The target was a peptidase inhibitor I78 family protein from Pseudomonadaceae.

Target sequence: MHVSAKHLWAILAVSSLGACSSPPPATHSPSLQGCNAEAVHSMIGKTATPALLEKARELAGAQRARVLRPNDVVTLEYDSQRLNLHTDEELTIERIHCG

Starting nanobody, numbered sequentially along the chain: QVQLQESGGGLVQPGGSLRLSCAASGFTISKNPMYWVRQAPEKGLEWVSVITGKKGKTYYADSVKGRFTVSRDNAKNTLYLQMNSLKPEDAAQYYCAKSFFSESDNSNAVRGQGTQVTVSS

Computed backbone of the complex, before any changes:
Amino acid sequence: MHVSAKHLWAILAVSSLGACSSPPPATHSPSLQGCNAEAVHSMIGKTATPALLEKARELAGAQRARVLRPNDVVTLEYDSQRLNLHTDEELTIERIHCG
Amino acid sequence: QVQLQESGGGLVQPGGSLRLSCAASGFTISKNPMYWVRQAPEKGLEWVSVITGKKGKTYYADSVKGRFTVSRDNAKNTLYLQMNSLKPEDAAQYYCAKSFFSESDNSNAVRGQGTQVTVSS
Repeated sequence: MHVSAKHLWAILAVSSLGACSSPPPATHSPSLQGCNAEAVHSMIGKTATPALLEKARELAGAQRARVLRPNDVVTLEYDSQRLNLHTDEELTIERIHCG
Repeated sequence: QVQLQESGGGLVQPGGSLRLSCAASGFTISKNPMYWVRQAPEKGLEWVSVITGKKGKTYYADSVKGRFTVSRDNAKNTLYLQMNSLKPEDAAQYYCAKSFFSESDNSNAVRGQGTQVTVSS
């Protein structure tokens, strides 16, 4: 059970990479340069008044924000710095995302 | 064609009352949240009130709560703002609008030409 080779010359494998960088993270981090919808997810169920919309924009770190109601015509343009509050006709927030 | 036309502004003394009207055409106001906003000279648009779609729930800016009442007449497709206990700081051009935006939203806002409210002693 003692197979340690005390006198054998170990072949030094040349590990070429000094990359001590961590592996790709398993965690998903929102972009801090644009819009962080997770920071305002707790606003689901609240009423999207203009005052709340501005507060949500600030907390999400977004440059732009809008309320989207049922049957609103949405542009196909993606905007990574825009917070979207999807509401019903009573302005109750149902979904929040950036785009 | 969507159109909004405000009326009912005028000169009033502090503590007085005015009722603004907003006649809408080209869409049904009872199916949309409808907003009142105002703009004083050299200032941006300030939200005043909103009435929601079918349920018609009302919400107000803190500066006007308890003094202003938004309502509508669905048969006339007309939005109203009853303004009581008016203060000099309420003096502004008042607009009704189909939408309201944070400073960073480029969506089209449909509003009328406005009606002037002047409050002076």

However plausible, the structures and binding effects described here were all computed, and none was measured.

The T52N mutant was predicted to be a weaker binder than the starting sequence. In CDR2, T52 had hydrogen-bonded to target E90 and rested against both E90 and L91. Asparagine is also polar but lacks threonine's branched shape, which may have mattered, although the mutant could not be placed reliably enough to tell.

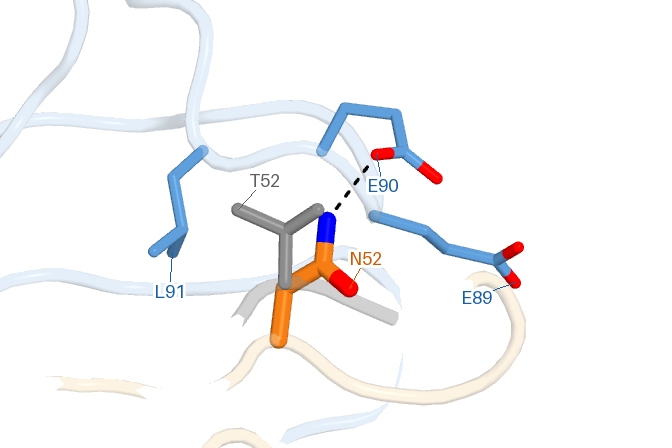
T52N near target E89, E90 and L91, with the old side chain gray, the new one orange and the target residues blue. Here and below, any dashes link polar atoms that lie close in one sampled model; the text follows the consensus of the predictions, so the two can differ.

The computed verdict on S107E was improved binding, and this mutant became the parent sequence. Neither serine nor glutamate at this CDR3 position held a steady contact with the target, and binder T52 lost its packing against target L91. The contacts did not explain the gain.

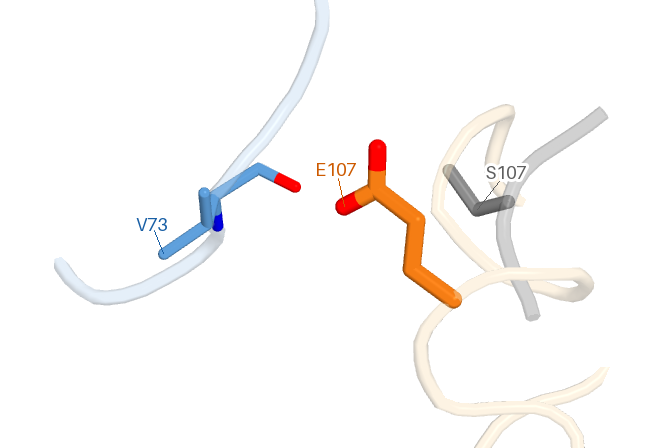
S107E near target V73, with the old binder laid onto the new pose.

As a result of S99G, predicted affinity was gained, and the mutation joined S107E in the parent sequence. S99 in CDR3 had only grazed target R69, and glycine made no lasting contact. The binder shifted, however, bringing its F100 against target T49 and V67 and its S102 against target P50. Glycine allows backbone angles that other residues disfavor, so it may have let its neighbors settle onto this largely nonpolar patch.

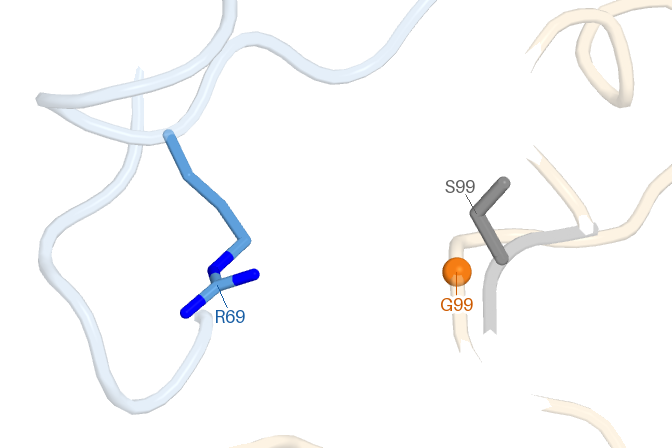
S99G beside target R69.

Set against the parent sequence, the P33R mutant was far inferior in modelled binding. P33 in CDR1 had lain against target R69 and L91, whereas the mutant gave no dependable bound structure. A long, positive side chain was probably a poor substitute for a compact ring next to an arginine and a leucine.

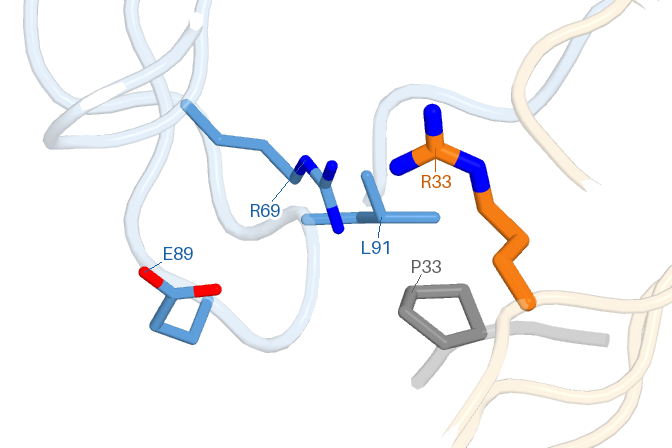
P33R with target R69, E89 and L91.

The G53R mutation seemed to hurt predicted binding badly. G53 in CDR2 had made a backbone hydrogen bond to target E90, which arginine exchanged for packing and a salt bridge with target E89. Pairing opposite charges apparently did not make up for disturbing the way this loop held E90.

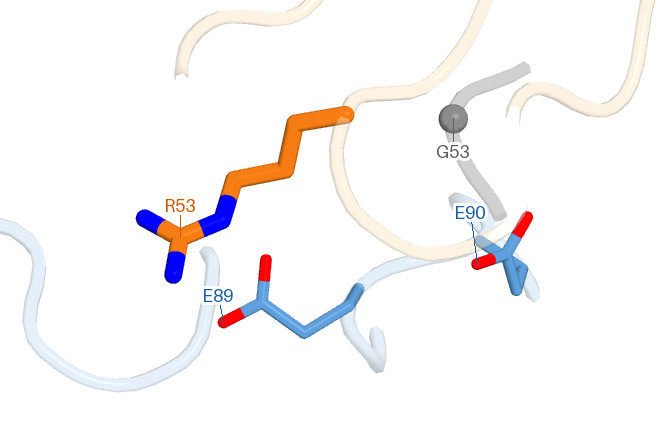
G53R with target E89 and E90.

Under G53Y, computed affinity moved downward. Like arginine, tyrosine leaned on target E89 and gave up the backbone hydrogen bond to E90. The same loss with two chemically different side chains suggested that the loop needed glycine's small size or backbone freedom.

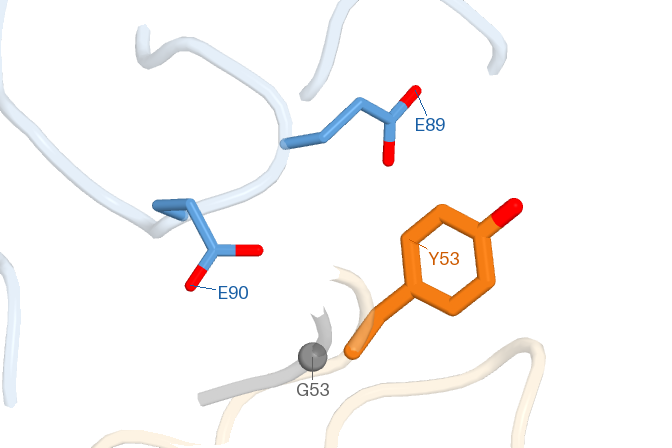
G53Y with target E89 and E90.

The Y59M mutant was expected to bind more weakly than the parent sequence. Y59 in CDR2 had packed against target T47 and T49 while hydrogen-bonding to T47. Methionine preserved the packing but not the bond, which pointed to a role for the tyrosine hydroxyl.

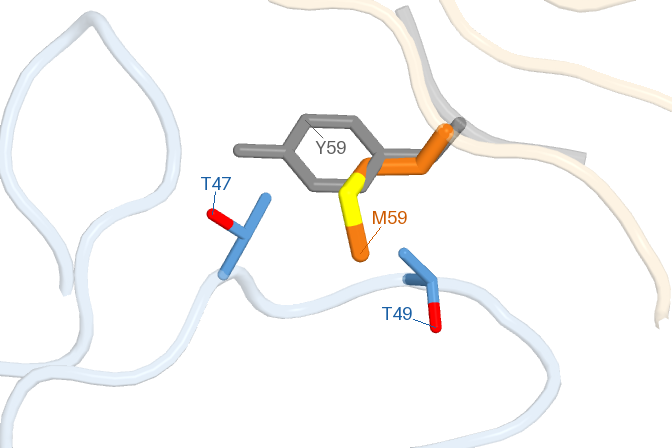
Y59M beside target T47 and T49.

The verdict on T52N, now made in the parent sequence carrying S107E and S99G, was greatly reduced binding in the prediction. Here T52 had packed only against target E90, still with a hydrogen bond, and again the mutant's placement was uncertain. Polarity alone did not appear sufficient in either background.

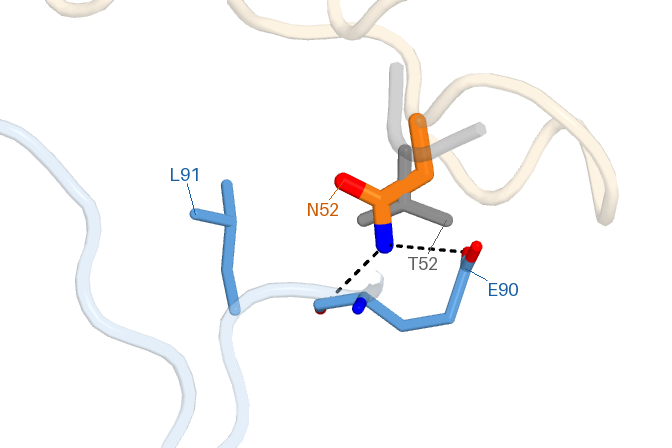
T52N beside target E90 and L91.

With I29F, the binder gained predicted affinity, and the mutation was carried forward in the parent sequence. Neither residue at this CDR1 position touched the target consistently. Nearby, the binder's N32 and the backbone of its K31 formed new hydrogen bonds to target R69, while framework W47 lost contact with target T49 and A51. Phenylalanine here commonly packs into the nanobody's own core, so it may have supported a loop shape better suited to R69.

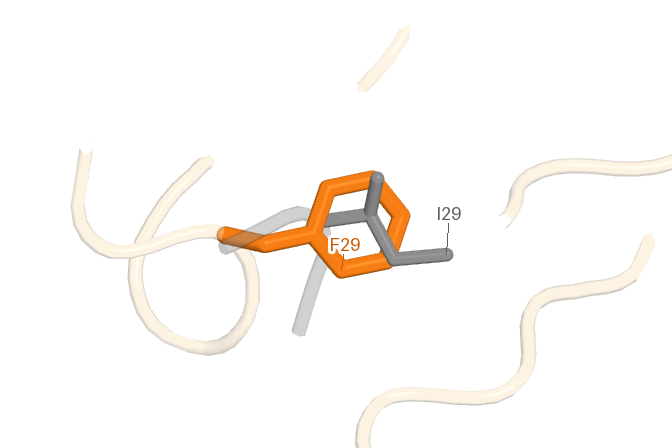
I29F, with no target residue close enough to be drawn.

Compared with the updated parent sequence, Y59L was predicted to be an inferior binder. Leucine still lay against target T47 and T49 but could not supply tyrosine's hydrogen bond, and binder G53 lost its backbone bond to target E90. Binder K57 picked up a hydrogen bond to T47, and binder W47 returned to target T49 and A51, but these gains apparently fell short.

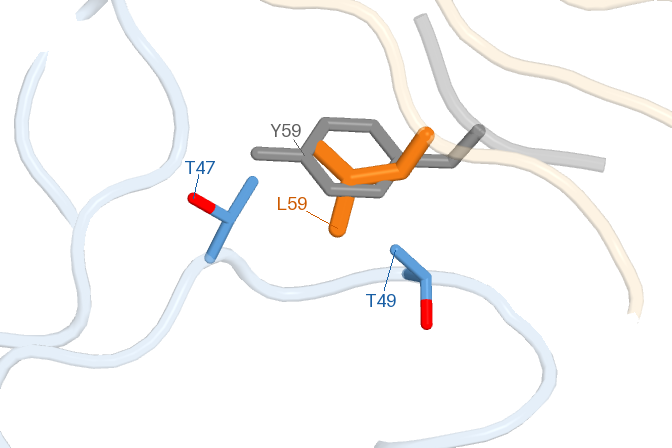
Y59L beside target T47 and T49.

The V50P mutation appeared to harm modelled binding. V50 in CDR2 had only brushed target T49, P50 and L91. The new proline packed against the target's own P50, but binder P33 came away from target R69 and binder T52 lost its hydrogen bond to target E90. Proline fits poorly in a β-strand and may have distorted the support for these contacts.

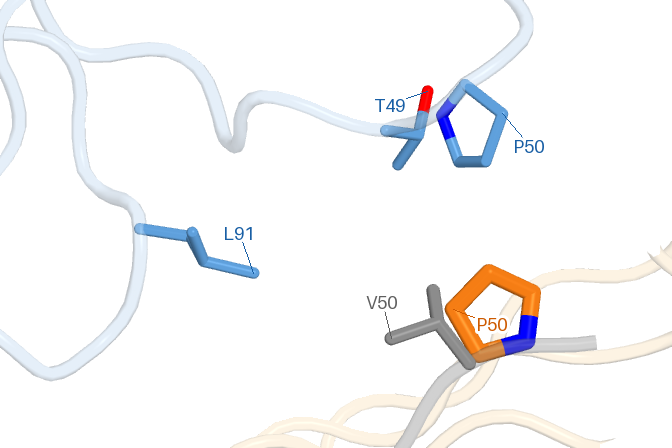
The binder's V50P with target T49, P50 and L91.

Under S104Y, predicted affinity hardly moved, and the mutation was not kept. S104 in CDR3 had skimmed target L53, E54, R57 and A65, whereas tyrosine rested on E54 in the target's helix. The larger side chain found a contact without bringing any evident benefit.

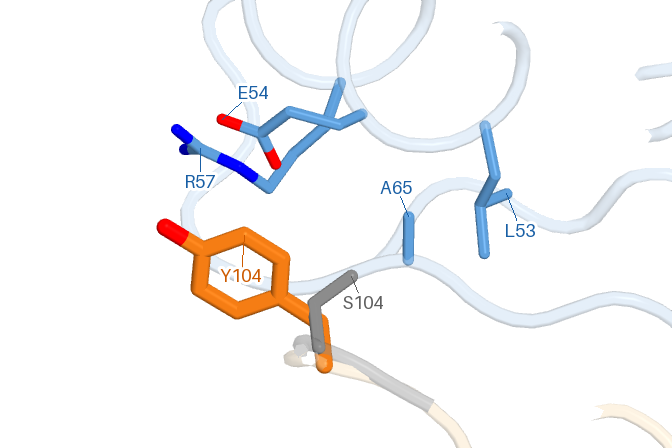
S104Y with target L53, E54, R57 and A65.

The Y59V mutant was modelled as a weaker binder than the parent sequence. Valine behaved like leucine, retaining the packing on target T47 and T49 without the hydrogen bond, with the same gains at binder W47 and K57 and the same loss at G53. Across methionine, leucine and valine, hydrophobic contact seemed unable to replace tyrosine's hydroxyl-bearing ring.

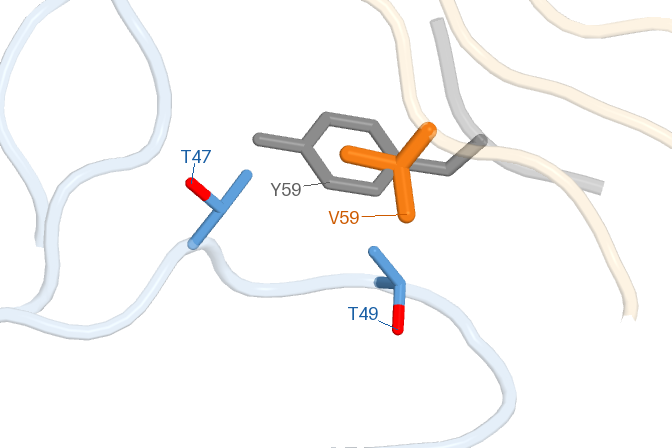
Y59V beside target T47 and T49.

The computed verdict on E107D was essentially unchanged binding, so glutamate stayed. Neither acid engaged the target steadily. Shortening the side chain preserved its charge, which was consistent with charge mattering more than reach here, though it did not prove it.

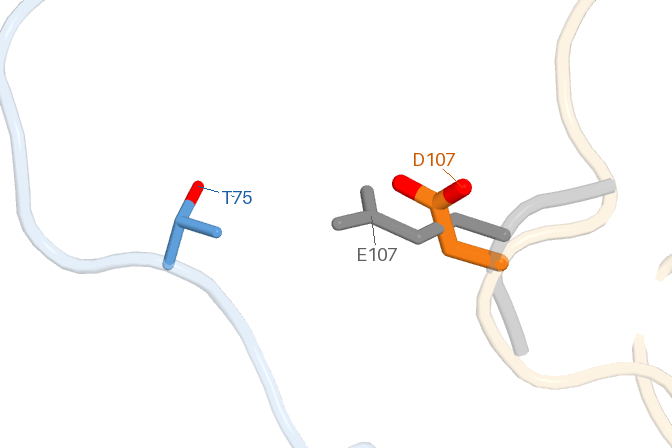
E107D near target T75.

As a result of P33E, predicted affinity was lost. Glutamate kept proline's packing partners, target R69 and L91, and added a salt bridge to R69, but binder N32 lost its hydrogen bond to that arginine. Since both charges fared worse at position 33, proline's compact shape and restraint of CDR1 were probably what counted.

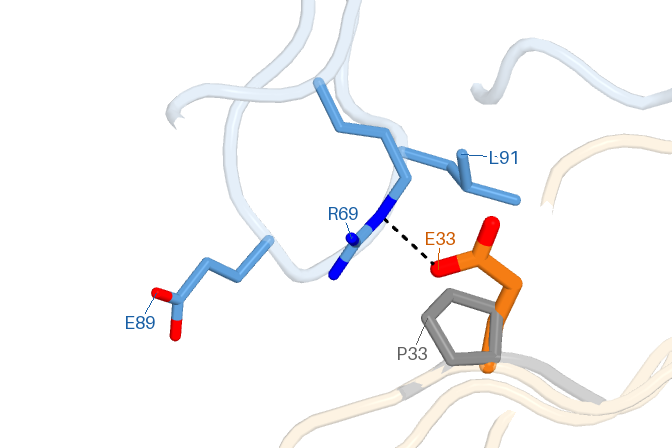
P33E with target R69, E89 and L91.

Set against the parent sequence, K55D was about indistinguishable in computed binding and was not adopted. K55 in CDR2 had bonded to target E90 through its backbone, while aspartate put a negative charge near that glutamate. Binder T52 also lost its hydrogen bond to E90, and binder P33 its packing on target R69. These changes looked unfavorable and left the neutral outcome unexplained.

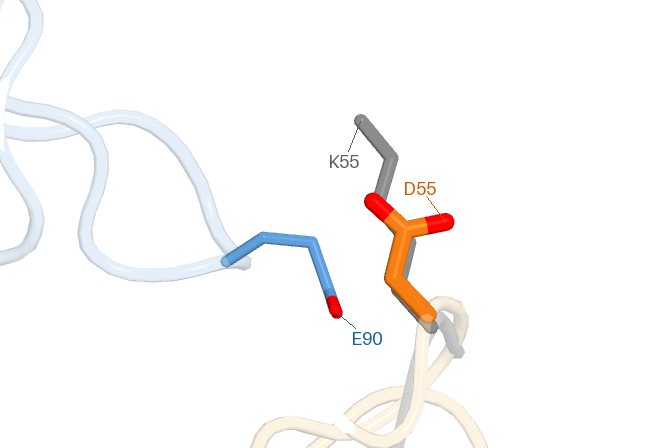
K55D beside target E90.

The T52P mutation seemed to hurt binding in the model. Proline lacks threonine's hydroxyl and scarcely reached target E90. The binder also lost the K55 backbone bond to E90, the packing of P33 on target R69 and that of Y35 on target P50, suggesting a disturbance that spread beyond CDR2.

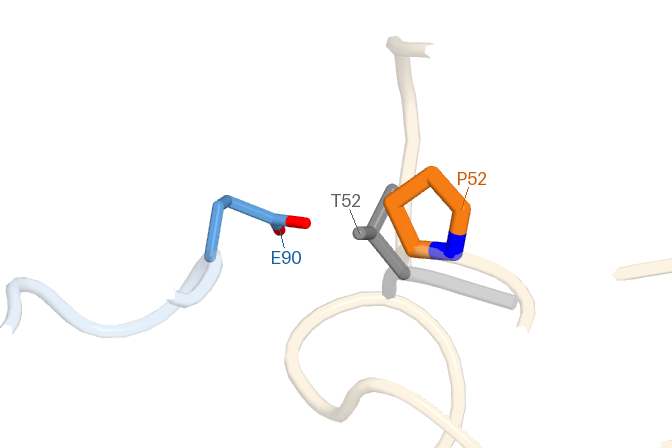
T52P beside target E90.

Under T52E, predicted affinity moved sharply downward. Glutamate found a hydrogen bond to target T47, but replaced threonine's bond and packing at target E90 with a likely repulsion. The backbone bonds from binder K31 to target R69 and from binder K55 to E90 disappeared, as did the packing of binder P33 on R69. Binder N108 gained contact with target D72, while binder K98 came close to the similarly charged R69. The clash of acids may have unsettled both CDR1 and CDR2.

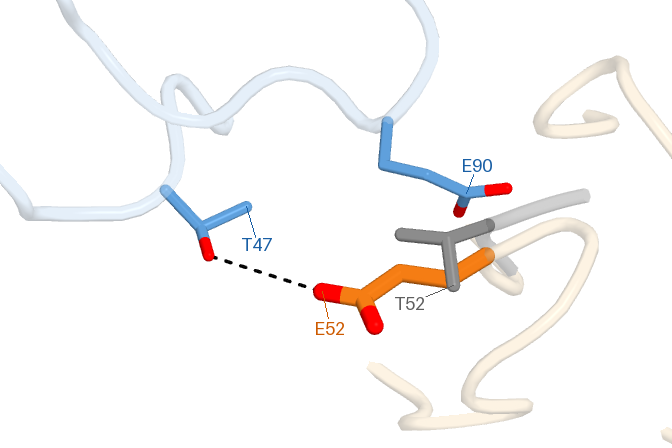
T52E with target T47 and E90.

The best design overall combined I29F, S99G and S107E. It was predicted to bind far better than the starting nanobody, and its interface was modelled with confidence.

Final sequence: QVQLQESGGGLVQPGGSLRLSCAASGFTFSKNPMYWVRQAPEKGLEWVSVITGKKGKTYYADSVKGRFTVSRDNAKNTLYLQMNSLKPEDAAQYYCAKGFFSESDNENAVRGQGTQVTVSS

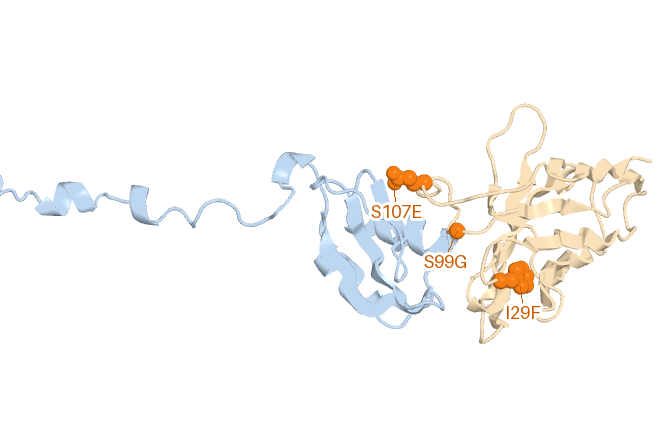
The whole final complex, with the target pale blue, the binder pale orange and the side chains that differ from the start as orange spheres.

The predictions favored a binder that held the target's charged loop residues through hydrogen bonds and close fit. Target E90 was met by binder T52 and the backbone of G53, K54 and K55, with threonine and glycine preferred over every replacement tried. Target R69 was met by binder K31, N32 and a compact P33, apparently helped from behind by an aromatic F29.

Around target T47, T49 and P50, the favored design used aromatic side chains: Y59 both packed and hydrogen-bonded at T47, Y35 and W47 covered P50, and F100 spread across target A48, T49, P50, L53 and V67. Glycine at binder position 99 and an acid at 107 were also favored, despite making no steady contact.

The predictions argued against bulky residues at binder position 53, charged ones at 33, nonaromatic hydrophobes at 59, proline at 50 or 52, and asparagine or glutamate at 52. They gave no support to adding a salt bridge with target E89 or R69 at the cost of an existing hydrogen bond.